Antibody Fv designs against a Pseudomonas carrier domain-containing protein

A lysine stood out on an early helix of the target, a positive charge among valines, methionine and isoleucine. The target was a carrier domain-containing protein from Pseudomonas, or possibly one domain of it. All structures and outcomes here came from a model's predictions of the interface, and none was measured.

Target sequence: MVDVVVMKQMIKLEIETVIVAILADKLVVDVDAVTSSARLVEDLGADSLNFLDIALEINCVLGIELPPEGLASIRNVEDLYRVVHQAIAQASV

Starting Fv: VH: QITLKESGPTLVKPTQTLTLTCTVSGFSLTDYDVHWIRQPPGKALEWLGVIDYDDQKDYNAAFMSRLTITKDNSKNQVVLTMNNMDPVDTATYYCARDGIFEAEFLYWGQGTLVTVSS VL: DIQMTQSPSSLSASVGDRVTITCKASQDIYRYIAWYQQKPGKAPKLLIYDSYFLQTGVPDRFSGSGYGTDFTFTISSLQPEDIATYFCQQYNAQPLTFGQGTKLEIK

Predicted complex (target, then binder):
Amino acid sequence: MVDVVVMKQMIKLEIETVIVAILADKLVVDVDAVTSSARLVEDLGADSLNFLDIALEINCVLGIELPPEGLASIRNVEDLYRVVHQAIAQASV
Amino acid sequence: QITLKESGPTLVKPTQTLTLTCTVSGFSLTDYDVHWIRQPPGKALEWLGVIDYDDQKDYNAAFMSRLTITKDNSKNQVVLTMNNMDPVDTATYYCARDGIFEAEFLYWGQGTLVTVSS
Amino acid sequence: DIQMTQSPSSLSASVGDRVTITCKASQDIYRYIAWYQQKPGKAPKLLIYDSYFLQTGVPDRFSGSGYGTDFTFTISSLQPEDIATYFCQQYNAQPLTFGQGTKLEIK
Repeated sequence: MVDVVVMKQMIKLEIETVIVAILADKLVVDVDAVTSSARLVEDLGADSLNFLDIALEINCVLGIELPPEGLASIRNVEDLYRVVHQAIAQASV
Repeated sequence: QITLKESGPTLVKPTQTLTLTCTVSGFSLTDYDVHWIRQPPGKALEWLGVIDYDDQKDYNAAFMSRLTITKDNSKNQVVLTMNNMDPVDTATYYCARDGIFEAEFLYWGQGTLVTVSS
Repeated sequence: DIQMTQSPSSLSASVGDRVTITCKASQDIYRYIAWYQQKPGKAPKLLIYDSYFLQTGVPDRFSGSGYGTDFTFTISSLQPEDIATYFCQQYNAQPLTFGQGTKLEIK
């Protein structure tokens, strides 16, 4: 039997792994370059078309709708995680 | 608005059973887990246990022999029962809801101080 | 059980000072640590989760860092309203365990 706490961590890591794969694919970078502190523009080379494409792919793969106001505040990978986690939490209601 | 509120007796005699009720609002107990955590005066918080959305219960082994957590989803209530109370169990008791992915606690009840004395 | 050893137990600093509090875990907890602020008579308030993520609505003078066993919580420029007790919590394993707290006073 898996502890309640461990189950939550496993689910969170799966979601983050999906996000990393999408970023690496859309930005044409190595998955190892996609660290939580990596800045989408300055470190990973994202432009406005990349960002839109990434957001649409995340919505499709995870079955969510990222809020437009949250997207404007995203600077690095951990910001993106936060916005996605919040969107998933709201969708489950 | 998400809220949790602890209710129950504030004074309990040694050997008696404590029953506290956490009443929740703004979320469903079928979707989120609720934890019980206590804080003895001037001391660190102690995690007591959790009841998850699917009625799985996990208890801190230190309290497992005398602790029961139950819930009624339709009443939005989570109930803590702790047998054989002792003066060392004097503490503020909190219920808290964790995050959907993390066992950190964003939402806490206001807490209720339970004093155990003759 | 994973023990969280927090230091210092109390701290006095002036407005504008940089404040640093540490937690050491007795075994690897990766990034699974949260930091809380607690004012007298109030429930804890979550400030930092997953070691370095700032909770929504928390001022950016608060920050966290660390991975593994050694973790740091920092207030970059202390404000009068930051008078409180601060503590860490690990959520890598059950039972969830907390640091004993650091009482922060402004001199």

Numbering ran sequentially along each chain. Binder residues are marked heavy or light, and unmarked residues are the target's. Each design was built on and compared with the template, the best design so far. The first template was the starting Fv, which the model could not place with confidence.

Design 1 made heavy A103Q and light R31K, and came out behind in the prediction. Neither it nor the template had a reliable placement, so no contacts could explain the difference.

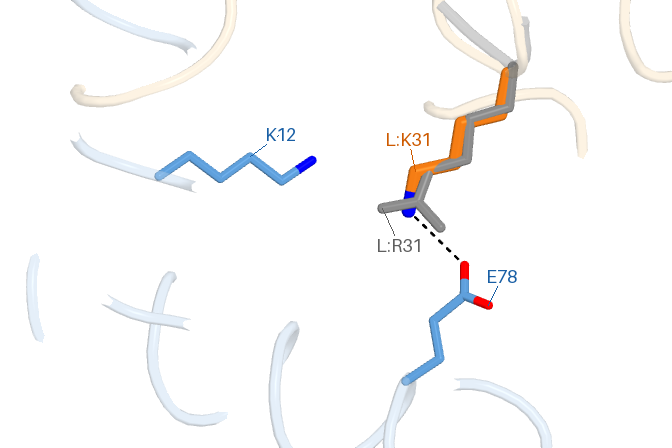
Light R31K near target Lys12 and Glu78, with the old binder laid onto the new pose, the old side chain gray, the new one orange and target residues blue. In every panel, a dashed line is a polar contact in that particular model; the text counts only contacts that most of the models share.

Design 2 combined heavy F101L, heavy E104Y and light F53W, and predicted binding was far stronger. The Fv now took up a defined position. Heavy Leu101 lay against Ile11, Lys12, Ile15, His85 and Ile88, a largely nonpolar patch between helices that plausibly suited a branched aliphatic side chain. Light Trp53 rested on Arg82, while heavy Tyr104 only grazed Ala89. The leucine had the broadest contact, but no swap was tested alone. All three went into the new template.

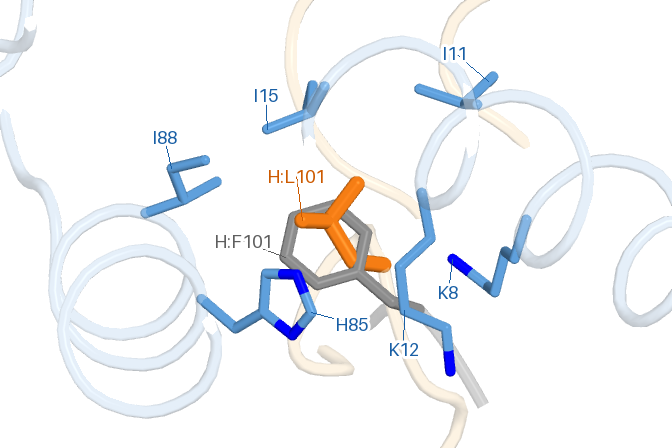
Heavy F101L with target Lys8, Ile11, Lys12, Ile15, His85 and Ile88.

With heavy Q56K, light W53F and light Q55H, design 3 was far less likely to bind, by the model. Heavy Gln56 had touched Met1 and Val4 and hydrogen-bonded to the Val2 backbone, whereas the lysine held no lasting contact. Light Phe53 still met Arg82, but light His55 lost the glutamine's faint contact with Gln86 and Gln90. Backbone bonds to Ile88 and Val93 also went, suggesting a looser hold on both ends of the target.

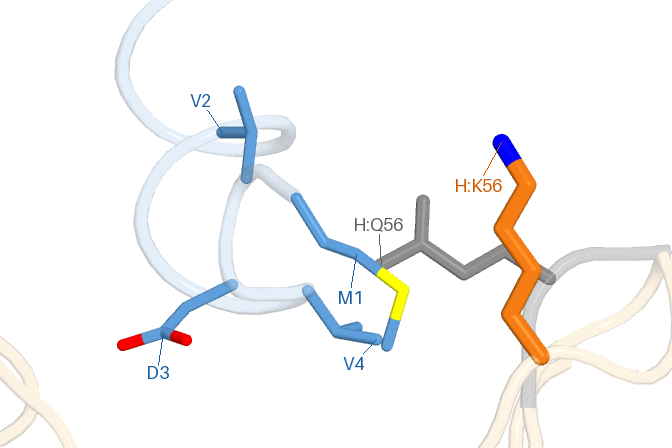
Heavy Q56K with target Met1, Val2, Asp3 and Val4.

Design 4 paired heavy Y53S with heavy Q56K and fell far behind in the prediction. Heavy Ser53 did not reach Ile11 as the tyrosine had. Heavy Lys56 kept the Val2 backbone bond this time, but not the packing against Met1 and Val4. Lost nonpolar contact may have contributed, along with lost bonds to Ile88 and Val93.

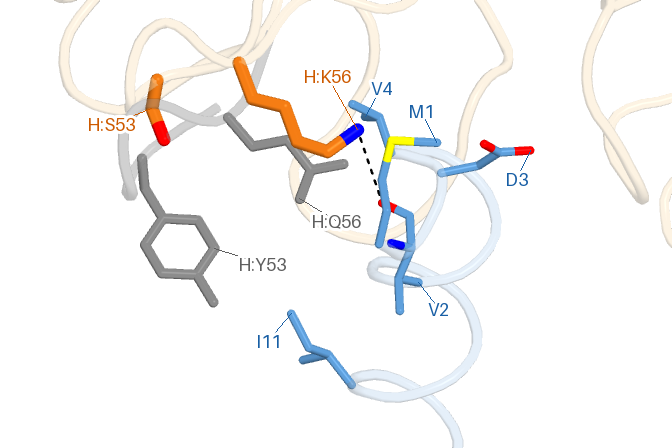
Heavy Q56K and Y53S with target Met1 to Val4 and Ile11.

Heavy R97I and L101E gave design 5 weaker predicted binding. Heavy Arg97 had hydrogen-bonded to the backbones of Ala89 and Ala91, which an isoleucine side chain cannot do. Heavy Glu101 kept most of the leucine's neighbours and added a hydrogen bond to His85, but lost Ile11. Burying a charge among isoleucines may have been costly, though its effect could not be separated from the arginine's removal.

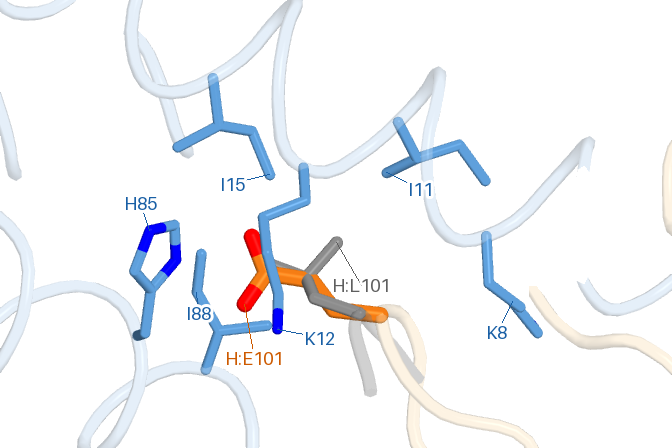
Heavy L101E with target Lys8, Ile11, Lys12, Ile15, His85 and Ile88.

Design 6 carried heavy I100Q, heavy A103K and light Y32W, and the model rated it far less likely to bind. In the template, heavy Ile100 lay against Ile88 and bonded to Lys8 through its backbone, heavy Ala103 sat against Lys8, and light Tyr32 brushed Lys12. The variant could not be placed reliably, so repulsion between the new lysine and Lys8 remained only a possibility.

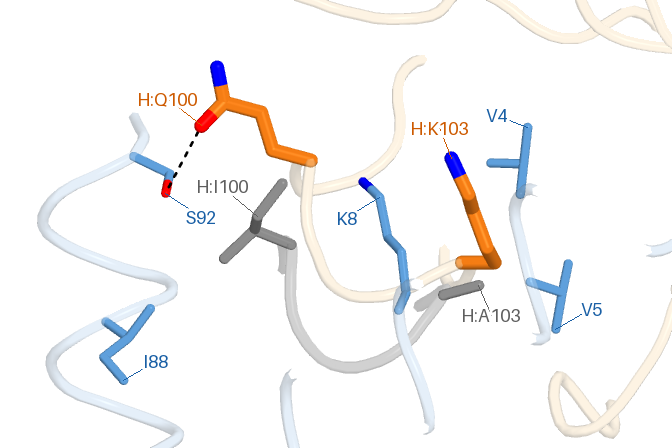
Heavy I100Q and A103K with target Val4, Val5, Lys8, Ile88 and Ser92.

Design 7, with heavy Y32N, heavy A103V and light W53F, trailed the template in the prediction. Heavy Asn32 gave up the tyrosine's bond to the Ile88 backbone and only skimmed Val93. Heavy Val103 reached Val4 and Val5 as well as Lys8, and light Phe53 stayed on Arg82. However, heavy Asp52 left Val4 and heavy Tyr53 left Ile11, so the valine's gains may have come at a neighbouring loop's expense.

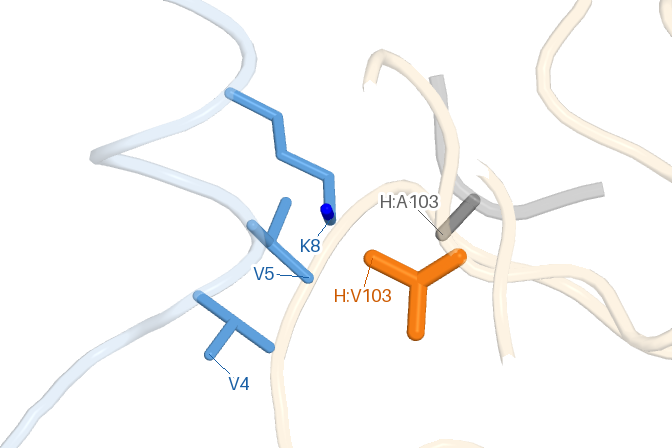
Heavy A103V with target Val4, Val5 and Lys8.

Design 8 joined heavy Y32N and A103V to light Q55H, and predicted binding was again weaker. Heavy Val103 added the same contacts, and heavy Asp52 and Tyr53 again lost theirs. Neither heavy Asn32 nor light His55 engaged the target steadily. The repetition cast suspicion on the shared heavy swaps without separating them.

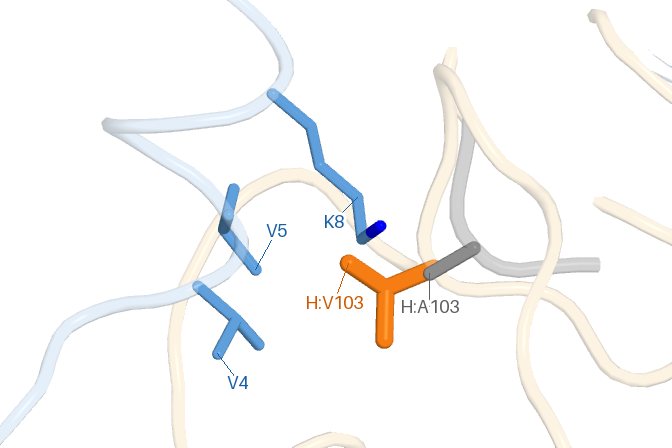
Heavy A103V in design 8, beside target Val4, Val5 and Lys8.

Heavy Q56Y and E102I put design 9 far behind in the prediction. The swaps removed the glutamine that had held Met1, Val2 and Val4, and the glutamate that had formed a salt bridge with Lys12. Isoleucine cannot replace such a charge pair, but with no dependable structure the cause stayed uncertain.

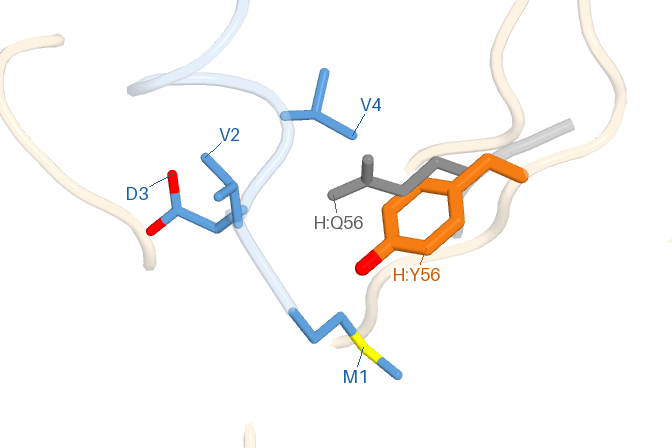
Heavy Q56Y with target Met1, Val2, Asp3 and Val4.

Design 10 made heavy Y53W, D98E and I100L, and its computed binding was far weaker. Heavy Tyr53 had contacted Ile11, heavy Asp98 had formed a salt bridge with Lys8, and heavy Ile100 had met Lys8 and Ile88. Each swap preserved chemical class, yet the model found no convincing placement. Side-chain length or shape probably mattered at one or more of these positions.

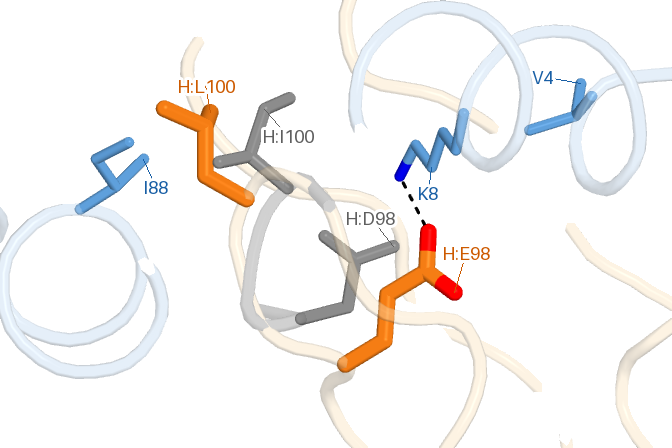
Heavy I100L and D98E with target Val4, Lys8 and Ile88.

With heavy Y104M and light Y49D, design 11 was much less likely to bind, by the model. Light Tyr49, a framework residue, had lain against Arg82 and Gln86 and hydrogen-bonded to the latter; the shorter aspartate reached neither. The Fv shifted, and heavy Met104 met Val5 and Lys8, where the tyrosine had grazed Ala89. New light-chain salt bridges to Glu16 and Lys12 apparently did not offset the losses, which included contacts with Ile88, Ser92 and Val93.

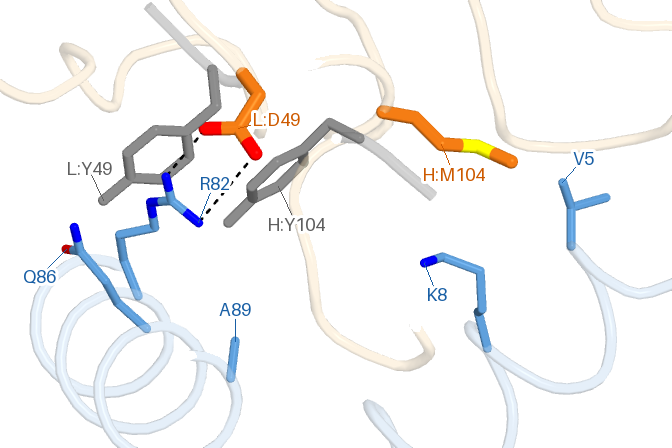
Light Y49D and heavy Y104M with target Val5, Lys8, Arg82, Gln86 and Ala89.

Design 12 paired heavy Y32N with heavy D52I and came out ahead in the prediction. Heavy Asp52 had sat against Val4, whereas the isoleucine lay on Val2 and Met7. Heavy Trp47 now met Val4, and heavy Lys57 paired backbones with Val2, while heavy Gln56 traded its Val2 bond for packing. Heavy Asn32 had no stable contact, forfeiting the Ile88 bond. A better nonpolar match to the target's N-terminus was a reasonable explanation, although heavy D52I was never tried alone. Both swaps entered the template.

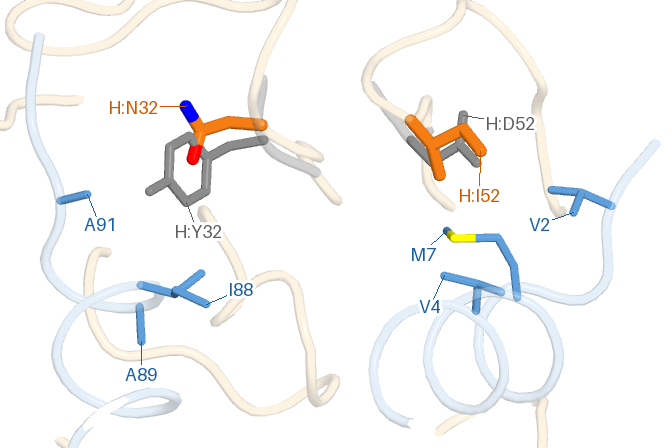
Heavy D52I and Y32N with target Val2, Val4, Met7, Ile88, Ala89 and Ala91.

Design 13 introduced heavy I100P, light N92F and light Q94L, and predicted binding weakened. Heavy Pro100 kept Ile88 and added Ala89, but lost the backbone bond to Lys8, which passed to heavy Gly99. Light Phe92 made a backbone bond to Gln9, and light Leu94 settled against Asp3, Val4 and Val5, where both original residues had made only glancing contact. Template contacts with Ser92 and Val93 disappeared, as did that of heavy Trp47 with Val4.

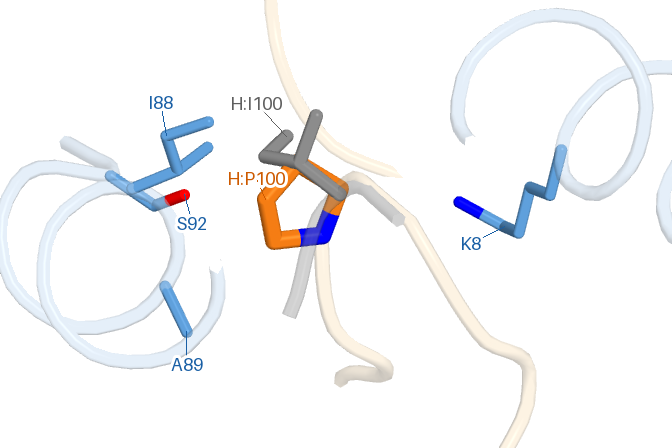
Heavy I100P with target Lys8, Ile88, Ala89 and Ser92.

Design 14 used just heavy I100P and light Q94L, and it too was less likely to bind than the template, by the model. Both residues behaved as in design 13, with the same losses elsewhere. Light N92F was therefore not needed for the decline. Proline may have reshaped the heavy CDR3 loop, but the leucine could also have moved the Fv.

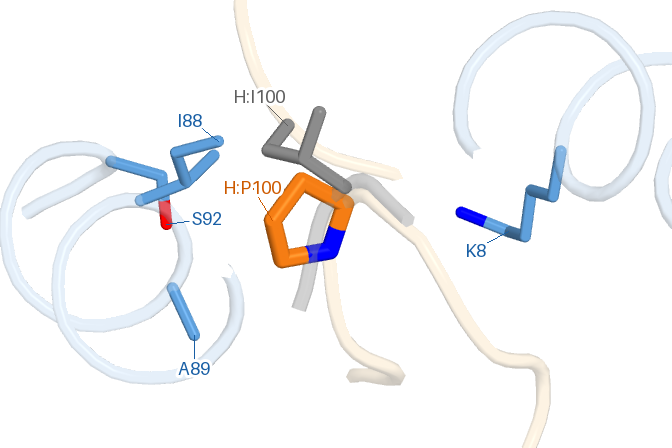
Heavy I100P in design 14, beside target Lys8, Ile88, Ala89 and Ser92.

Heavy L106F, light Y32V and light L96R gave design 15 far weaker predicted binding. All three original residues had touched the target only lightly. Heavy Phe106 and light Val32 made no lasting contact, and light Arg96 brushed Val4 and Val5. The salt bridge from heavy Asp33 to Lys8 broke, and heavy Trp47 left Val4, perhaps because a bulky positive side chain disturbed that region.

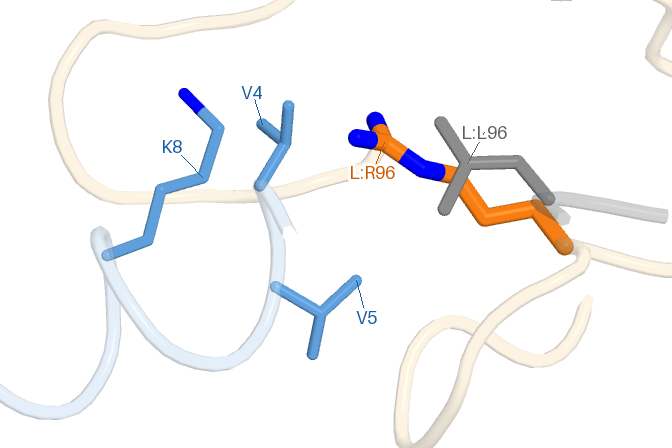
Light L96R with target Val4, Val5 and Lys8.

Design 16 combined heavy Y53S, heavy I100P and light N92F, and landed far behind in the prediction. Heavy Ser53 lost the tyrosine's slight contact with Met7 and Ile11, and light Phe92 remained marginal. Heavy Pro100 touched Ile88, Ala89 and Ser92, but again lacked the Lys8 bond, and heavy Gly26 lost its pairing with Val93. These contacts did not clearly explain why the drop exceeded those of the other proline designs.

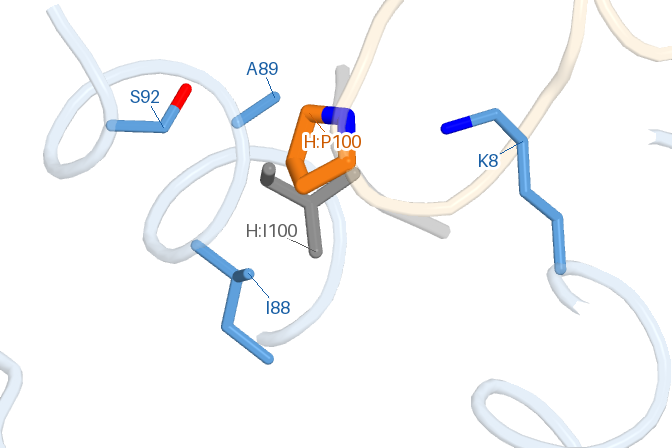
Heavy I100P in design 16, beside target Lys8, Ile88, Ala89 and Ser92.

Design 12 was the best overall, carrying heavy Y32N, D52I, F101L and E104Y with light F53W. Its predicted binding was far stronger than the starting Fv's, and the model was moderately confident in its interface.

Final Fv: VH: QITLKESGPTLVKPTQTLTLTCTVSGFSLTDNDVHWIRQPPGKALEWLGVIIYDDQKDYNAAFMSRLTITKDNSKNQVVLTMNNMDPVDTATYYCARDGILEAYFLYWGQGTLVTVSS VL: DIQMTQSPSSLSASVGDRVTITCKASQDIYRYIAWYQQKPGKAPKLLIYDSYWLQTGVPDRFSGSGYGTDFTFTISSLQPEDIATYFCQQYNAQPLTFGQGTKLEIK

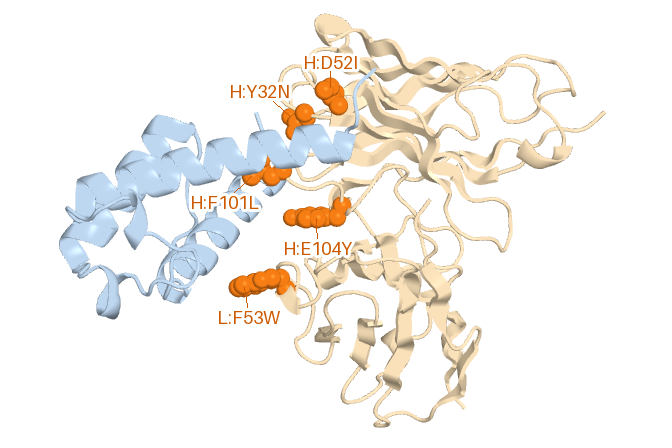
The whole final complex, with the target pale blue, the binder pale orange and side chains that differ from the start as orange spheres.

The predictions favored acidic partners for the target's lysines, with aliphatic side chains beside them. Heavy Asp33 and Asp98 paired with Lys8, and heavy Glu102 with Lys12. Heavy Leu101 covered the patch around Ile11, Ile15 and Ile88, supported by heavy Ile100 and a small heavy Ala103. The target's N-terminus suited nonpolar heavy Trp47, Val50 and Ile52, with neutral heavy Gln56 alongside. Its C-terminal backbone took hydrogen bonds from heavy Arg97 and Gly26. On the light chain, Trp53 and Asp50 offered Arg82 a ring and a countercharge, while light Tyr49 and Gln55 bonded to Gln86.

The predictions disfavored designs with lysine at heavy 56 or 103, arginine at light 96, an acid at heavy 101 or light 49, or any tested replacement of heavy Tyr53, Arg97, Asp98, Ile100, Glu102 or Ala103. Because swaps always came in groups, each of these cautions is an inference. Extra local contact generally did not pay in the model when the hold on the target's ends loosened.